The target is the U-box domain of the Arabidopsis thaliana E3 ubiquitin-protein ligase PUB22.

Target sequence: EIPSFFLCPISLDIMKDPVIVSTGITYDRESIEKWLFSGKKNSCPVTKQVITETDLTPNHTLRRLIQSWCTLNASY

Starting antibody Fv, with heavy (HC) and light (LC) chains each numbered sequentially: VH: EVQLEESGPELVKPGASVKISCKASGYTFPFTTYNWLRQKPGQGLEWIGWVVEGQTEYNEKFKDKATLTADTSSSIVYMHLSSLTSDDNAVYFCTRSLGVLGRYYWGEGTLLTVSS VL: DILMTQTPLSLPVSLGDQASISCRSSQSLSDDPEFIDFEWYLQKPGQSPTLLIYKVSSRESGVPDRFSGSGSGTDFTLKISRVEAEDLGVYYCFQDDATPFTFGAGTKLEVK

In silico complex, binder last:
């Protein structure tokens, strides 16, 4: 069973490169970049609040947790 | 399956307050957004506000009427409505997001009747 | 605030007819159909609204293929190819692109 915290709120897939936006919510980089740039959105997908910075901060702890879980489950 | 259970109907006197609850069950989507909405008899739908991860945003129309809170450990969200009048007679719905693009599950609604 | 204007407000039909409902937003919604925050709901008397279409044209699970949505920018349309008795009720368009989230006034689909 995949923990829900490992899933990107946009794609609902396990995150490969989790990044935090200014609202404190973490997304997979590929998904949030597509939302912001291809979708021409300037808002957090979850809260709909405007993201005042477009710098996407890596969530290193979450990435490590996901990688550890995937190693134990061999398929991810 | 995702389910939302709202508290039962409320009959209150003018000037009173009421607290309506909405309990979520089923699989959790990360950073689930809960919305509250109102539908007066024979009228359309109005968005009151949302709560997600302890943050709230309100429709300006309801800012002085409604207060939204959540108990994330029990997956229950609450709406407190104050200073009730007959203008507040309505069915109040809660919703729960399944994602970021418009897929919401709706509660059954809570009928609020403010009588003299 | 984004105003959602539905037309018609009342749509009498005979069962088996095609029905078409229009919704116009006061501001352009997203350009990208993958990320557009626009939905259609059906509300039957005494019930909660039920999601029919999200992202303008994607049918929710369990919704018959006689329902189709289309549109972009400010103009959106819901079509029902053959109206059945279970389709009667009030249809609402809804945007959740920007707060406050807003609904159209509703279109009552009813038998002539």
């Amino acid at each position: 069973e995949i923990p829900s915290f490992f899933l990107c709120p946009i794609s609902l897939d396990i995150m490969k490169d989790p990044v935090i936006v200014s609202t404190g919510i973490t997304y997979d980089r590929e998904s949030i970049e597509k939302w912001l740039f291809s979708g021409k959105k300037n808002s957090c997908p979850v809260t709909k609040q405007v993201i005042t910075e477009t710098d996407l901060t890596p969530n290193h702890t979450l990435r490590r947790l996901i990688q550890s879980w995937c190693t134990l489950n061999a398929s991810y | 399956e995702v389910q939302l259970e709202e508290s039962g109907p409320e009959l209150v006197k003018p000037g009173a307050s009421v607290k309506i609850s909405c309990k979520a069950s089923g699989y959790t989507f990360p950073f689930t957004t809960y919305n509250w909405l109102r539908q007066k008899p024979g009228q359309g739908l109005e968005w009151i506000g949302w709560v997600v991860e302890g943050q709230t945003e309100y429709n300006e129309k309801f800012k002085d009427k409604a207060t939204l809170t959540a108990d994330t450990s029990s997956s229950i969200v609450y709406m407190h409505l104050s200073s009730l009048t007959s203008d507040d007679n309505a069915v109040y719905f809660c919703t729960r997001s399944l994602g970021v693009l418009g897929r919401y599950y709706w509660g059954e609604g809570t009928l609020l009747t403010v009588s003299s | 605030d984004i105003l959602m204007t539905q037309t018609p407000l009342s749509l009498p039909v005979s069962l088996g007819d095609q029905a078409s409902i229009s919704c116009r937003s006061s501001q352009s919604l997203s350009d990208d159909p993958e990320f557009i925050d626009f939905e259609w709901y059906l509300q039957k008397p005494g019930q909660s609204p039920t999601l029919l279409i999200y992202k303008v044209s994607s049918r929710e699970s369990g919704v018959p293929d006689r329902f189709s949505g289309s549109g972009s920018g400010t103009d959106f349309t819901l079509k029902i190819s053959r109206v059945e008795a279970e389709d009667l009720g009030v249809y609402y368009c809804f945007q959740d692109d920007a707060t406050p989230f807003t609904f159209g006034a509703g279109t009552k689909l009813e038998v002539k």

All structures and binding effects here are computed predictions, and none has been measured.

## Variant 1

Swapping T to Y at HC position 33 and F to Q at LC position 35 is predicted to be very harmful. In the parent sequence, HC T33 hydrogen-bonds to the target's V46 backbone, while LC F35 lies against target K34, W35 and G39. The variant has no reliable pose, so crowding by tyrosine and loss of aromatic packing are only possible explanations.

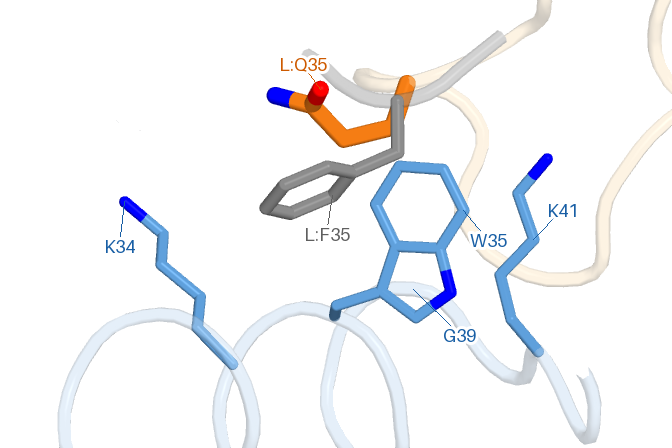
LC F to Q at position 35, overlaid on the parent pose near target K34, W35, G39 and K41, with the old side chain gray, the new orange and target residues blue. Here and below, any dashes link polar atoms that lie close in one sampled model; the text counts only contacts that most of the models share.

## Variant 2

With L to F at HC position 101 and F to W at LC position 35, the design ranks lower. Both larger residues keep their predecessors' contacts, including target W35, so the contacts don't explain the drop.

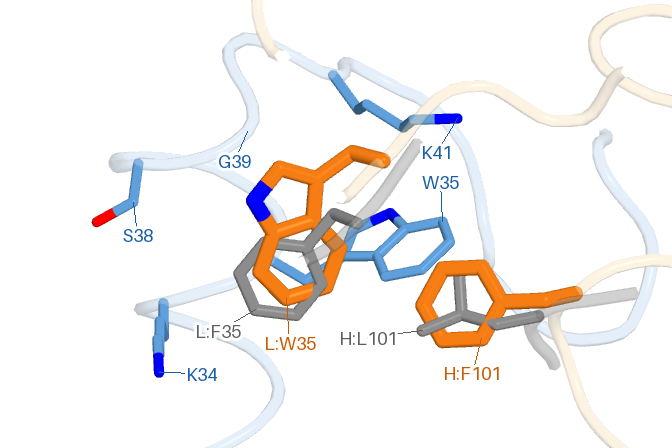
LC F to W at position 35 and HC L to F at position 101, near target K34, W35 and G39.

## Variant 3

The calculation disfavors L to A at HC position 101 combined with D to W at LC position 31 and F to A at LC position 35. The tryptophan reaches target K40, but both alanines lose target W35, and hydrogen bonds from HC T33 and LC S30 disappear. One added contact probably cannot replace that much packing.

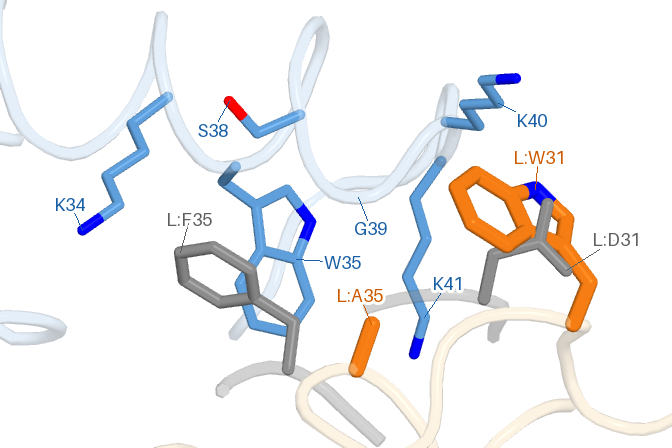
LC F to A at position 35 and D to W at position 31, near target W35 and K40.

## Variant 4

F to Y at HC position 31 plus S to P at LC position 30 is predicted to be helpful. The tyrosine keeps target I25 and V46 and adds F5 and P9. The proline trades a hydrogen bond to the target's G39 backbone for packing against K41, while LC D32 settles against G39. Broader packing may explain the gain, though neither swap is isolated. Both enter the parent sequence.

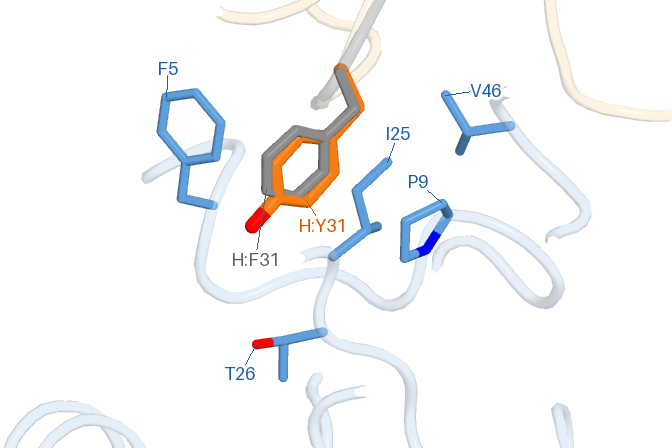
HC F to Y at position 31, among target F5, P9, I25 and V46.

## Variant 5

Combining T to P at HC position 33, D to E at LC position 97 and T to N at LC position 99 ranks far lower. No dependable pose emerges. Proline has neither a hydroxyl nor a backbone NH, so it could not donate HC T33's hydrogen bond to target V46.

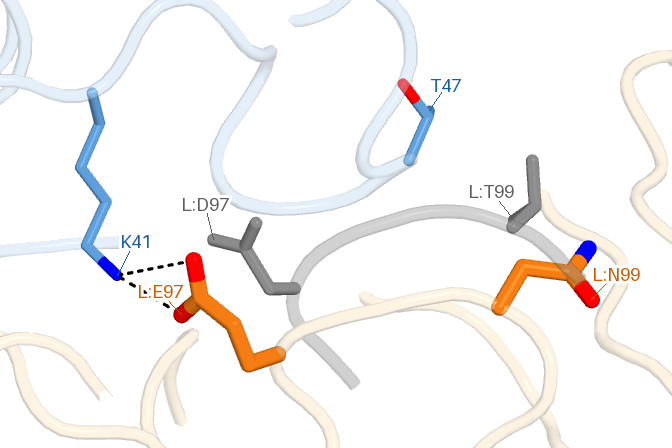
LC D to E at position 97 and T to N at position 99, near target K41 and T47.

## Variant 6

On their own, D to E at LC position 97 and T to N at LC position 99 are predicted to be harmful. The glutamate keeps the salt bridge to target K41, but the asparagine loses a faint contact with target T47 and K48. HC W50 also loses its hydrogen bond to target T47 and its packing against Q49. The drop is smaller than in variant 5, suggesting that the proline carries its own cost.

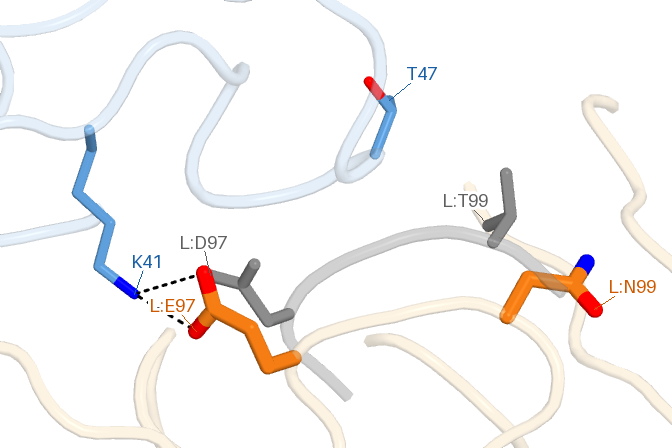
LC D to E at position 97 and T to N at position 99, beside target K41 and T47.

## Variant 7

D to N at LC position 32 with T to N at LC position 99 is disfavored by the calculation. LC N32 adds a hydrogen bond to the target's S38 backbone, yet HC W50 loses the same interactions as in variant 6. The shared swap at LC position 99 is the likely culprit.

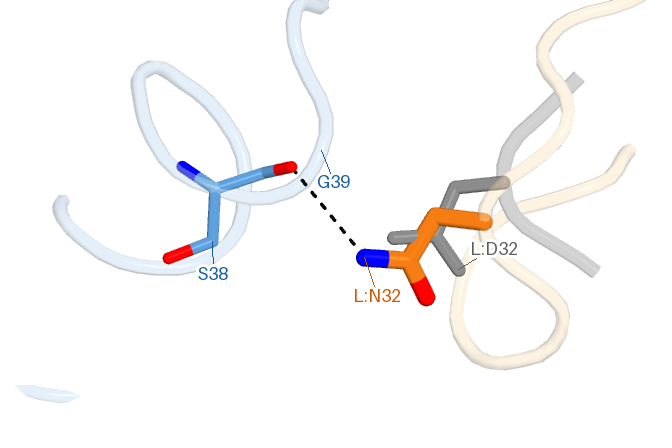
LC D to N at position 32, beside target S38 and G39.

## Variant 8

Together, T to Q at HC position 28, F to D at LC position 35 and D to Q at LC position 96 are predicted to destabilize the complex greatly. The pose is uncertain. HC T28 and LC D96 only graze the target beforehand, so suspicion falls on replacing the ring beside target W35 with a carboxylate, which is costly to bury.

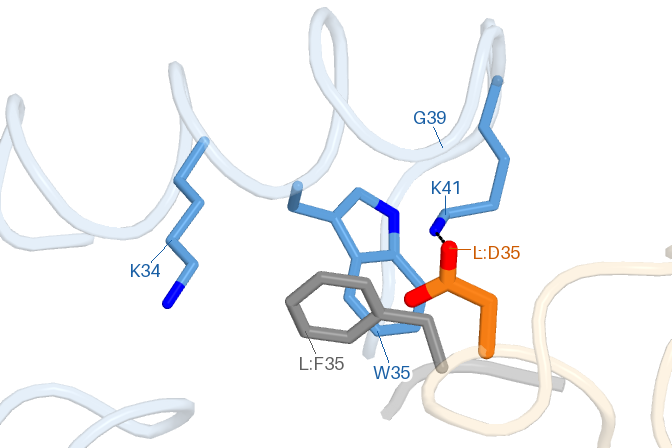
LC F to D at position 35, near target K34, W35, G39 and K41.

## Variant 9

The calculation strongly disfavors P to A at HC position 30 with Y to R at HC position 31. The alanine loses target S4. The arginine hydrogen-bonds to the target's T26 backbone but gives up P9, I25 and V46, and hydrogen bonds from HC W50 and V100 vanish too. A flexible, charged side chain seems a poor match for this nonpolar patch.

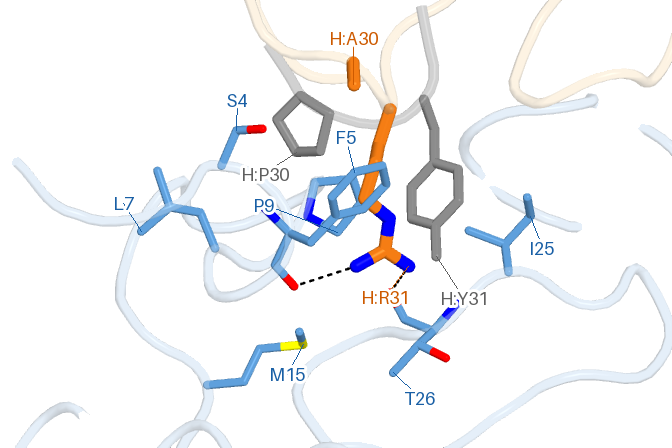
HC Y to R at position 31 and P to A at position 30, near target S4, F5, P9, I25 and T26.

## Variant 10

Three LC swaps, D to N at position 37, D to E at position 96 and T to I at position 99, rank far lower. LC N37 loses the salt bridges to target K41 and K48, LC E96 still only brushes K48, and LC I99 packs against it. Elsewhere, HC Y31 loses target F5 and LC D32 loses target G39. The missing salt bridges may contribute, but this combination cannot show that they are required.

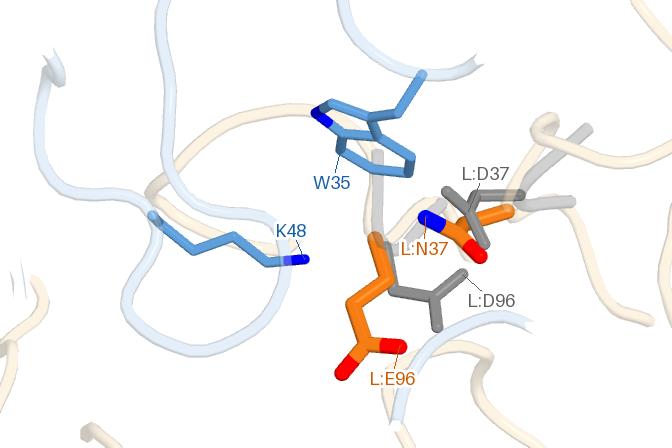
LC D to N at position 37 and D to E at position 96, near target W35 and K48, with the old binder overlaid on the new pose.

## Variant 11

V to L at HC position 52 with D to E at LC position 97 is predicted to stabilize the complex. The leucine lightly touches target I25 as well as V46 and T47, and the glutamate retains the salt bridge to target K41. Longer side chains may fit more comfortably, although the contacts change too little to say. The parent sequence takes both swaps.

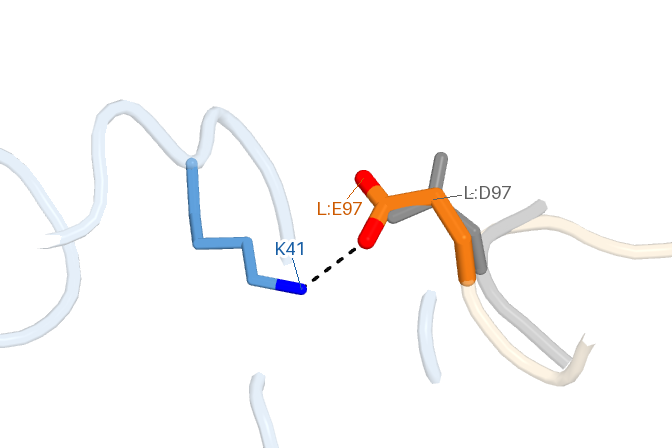
LC D to E at position 97, beside target K41.

## Variant 12

D to E at LC position 32 and A to S at LC position 98 are predicted to be harmless, ranking about level with the parent sequence. LC E32 gains a salt bridge to target K40 while LC E34 loses one to target K34, perhaps an even trade. The serine makes no lasting contact. Neither swap is kept.

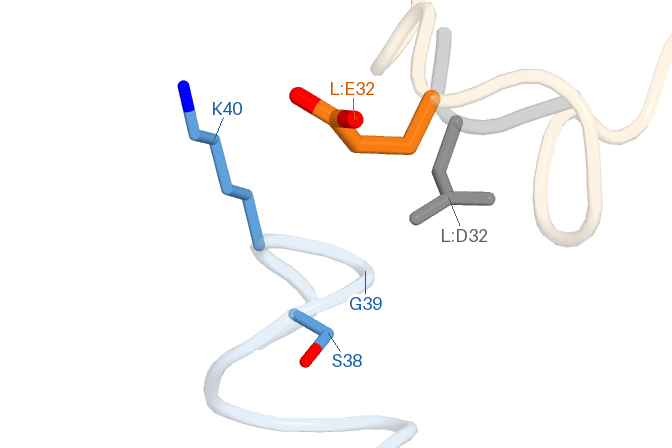
LC D to E at position 32, near target S38, G39 and K40.

## Variant 13

A variant with Y to R at HC position 31, W to F at HC position 50 and T to D at LC position 99 ranks far lower. It yields no trustworthy pose. Arginine again removes the ring from the nonpolar patch, and phenylalanine lacks the indole NH that probably bonds to the target's T47 backbone. Either could matter, as could the added acid.

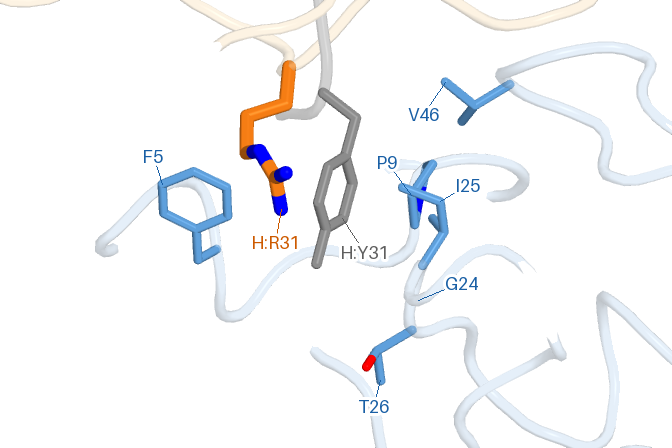
HC Y to R at position 31, overlaid on the parent pose near target F5, P9, I25 and V46.

## Variant 14

Swapping L to F at HC position 52, E to R at HC position 57 and F to N at LC position 35 is predicted to be very harmful. HC F52 packs against target I25 and V46, possibly displacing HC Y31 from I25, and HC R57 meets target Q49. LC N35 keeps target W35 and its backbone hydrogen bond to K41 but loses K34 and G39, suggesting that a small amide cannot cover the ring's footprint.

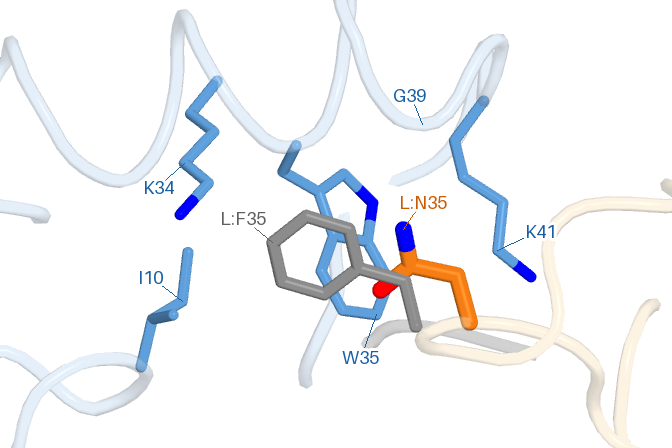
LC F to N at position 35, near target K34, W35, G39 and K41.

## Variant 15

Y to G at HC position 31 plus E to M at LC position 34 is strongly disfavored by the calculation. Glycine leaves only glancing contact with target P9 and V46, and methionine forfeits the salt bridge to target K34. Variant 12 loses that bridge without a net penalty, which points toward the missing ring as the larger problem.

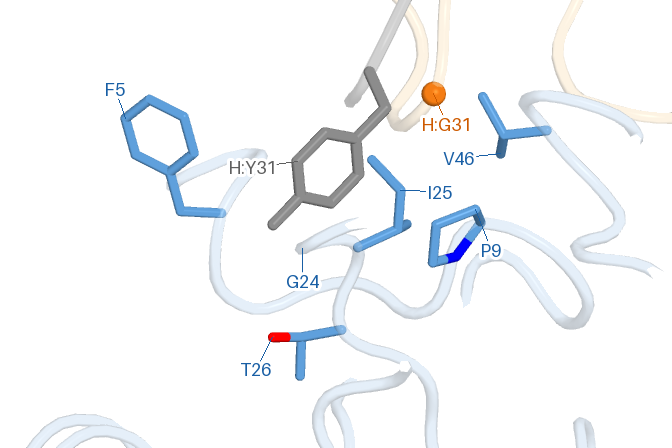
HC Y to G at position 31, among target F5, P9, I25 and V46.

## Variant 16

With Y to M at HC position 34, D to N at LC position 32 and D to L at LC position 37, the design ranks higher, and all three swaps are kept. LC N32 hydrogen-bonds to the target's S38 backbone, LC L37 gives up both lysine salt bridges, and HC M34 makes no lasting target contact.

Elsewhere, HC V100 gains a backbone hydrogen bond with target P9 and LC T99 packs against target K48, while HC Y31 loses some packing and HC W50 its hydrogen bond. The interface appears to resettle, and no single swap can take the credit.

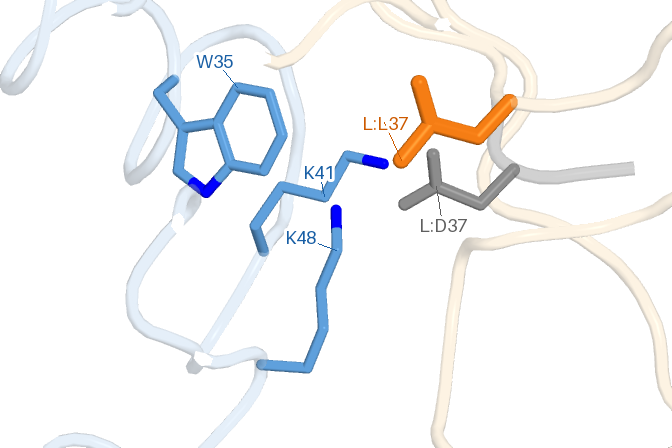
LC D to L at position 37, near target W35, K41 and K48.

## What the predictions favor

Variant 16 is the best overall, ranking far above the start with a confidently predicted interface: VH: EVQLEESGPELVKPGASVKISCKASGYTFPYTTMNWLRQKPGQGLEWIGWVLEGQTEYNEKFKDKATLTADTSSSIVYMHLSSLTSDDNAVYFCTRSLGVLGRYYWGEGTLLTVSS VL: DILMTQTPLSLPVSLGDQASISCRSSQSLPDNPEFILFEWYLQKPGQSPTLLIYKVSSRESGVPDRFSGSGSGTDFTLKISRVEAEDLGVYYCFQDEATPFTFGAGTKLEVK

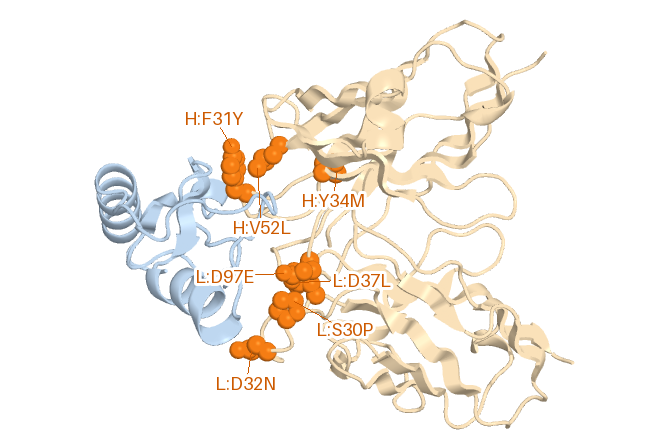
The final complex, with the target pale blue, the binder pale orange and side chains that differ from the start as orange spheres.

The predictions favor nonpolar cover on two target patches. Around target W35, that means phenylalanine at LC position 35, with HC V100 also covering target P9, I10, P45 and V46. At target I25, it means an aromatic at HC position 31, tyrosine in the best design. HC P30 and L98 add packing against target L12.

Around those patches, the favored design places HC W50 against target T47, LC P30 and an acidic LC E97 against target K41, LC T99 and F101 against target K48, and a hydrogen-bonding LC N32 at target S38. An acid at LC position 37 appears dispensable.

The calculations argue against replacing LC F35 or T99, removing the ring at HC position 31, or putting tyrosine or proline at HC position 33, although these swaps all come in combination with others.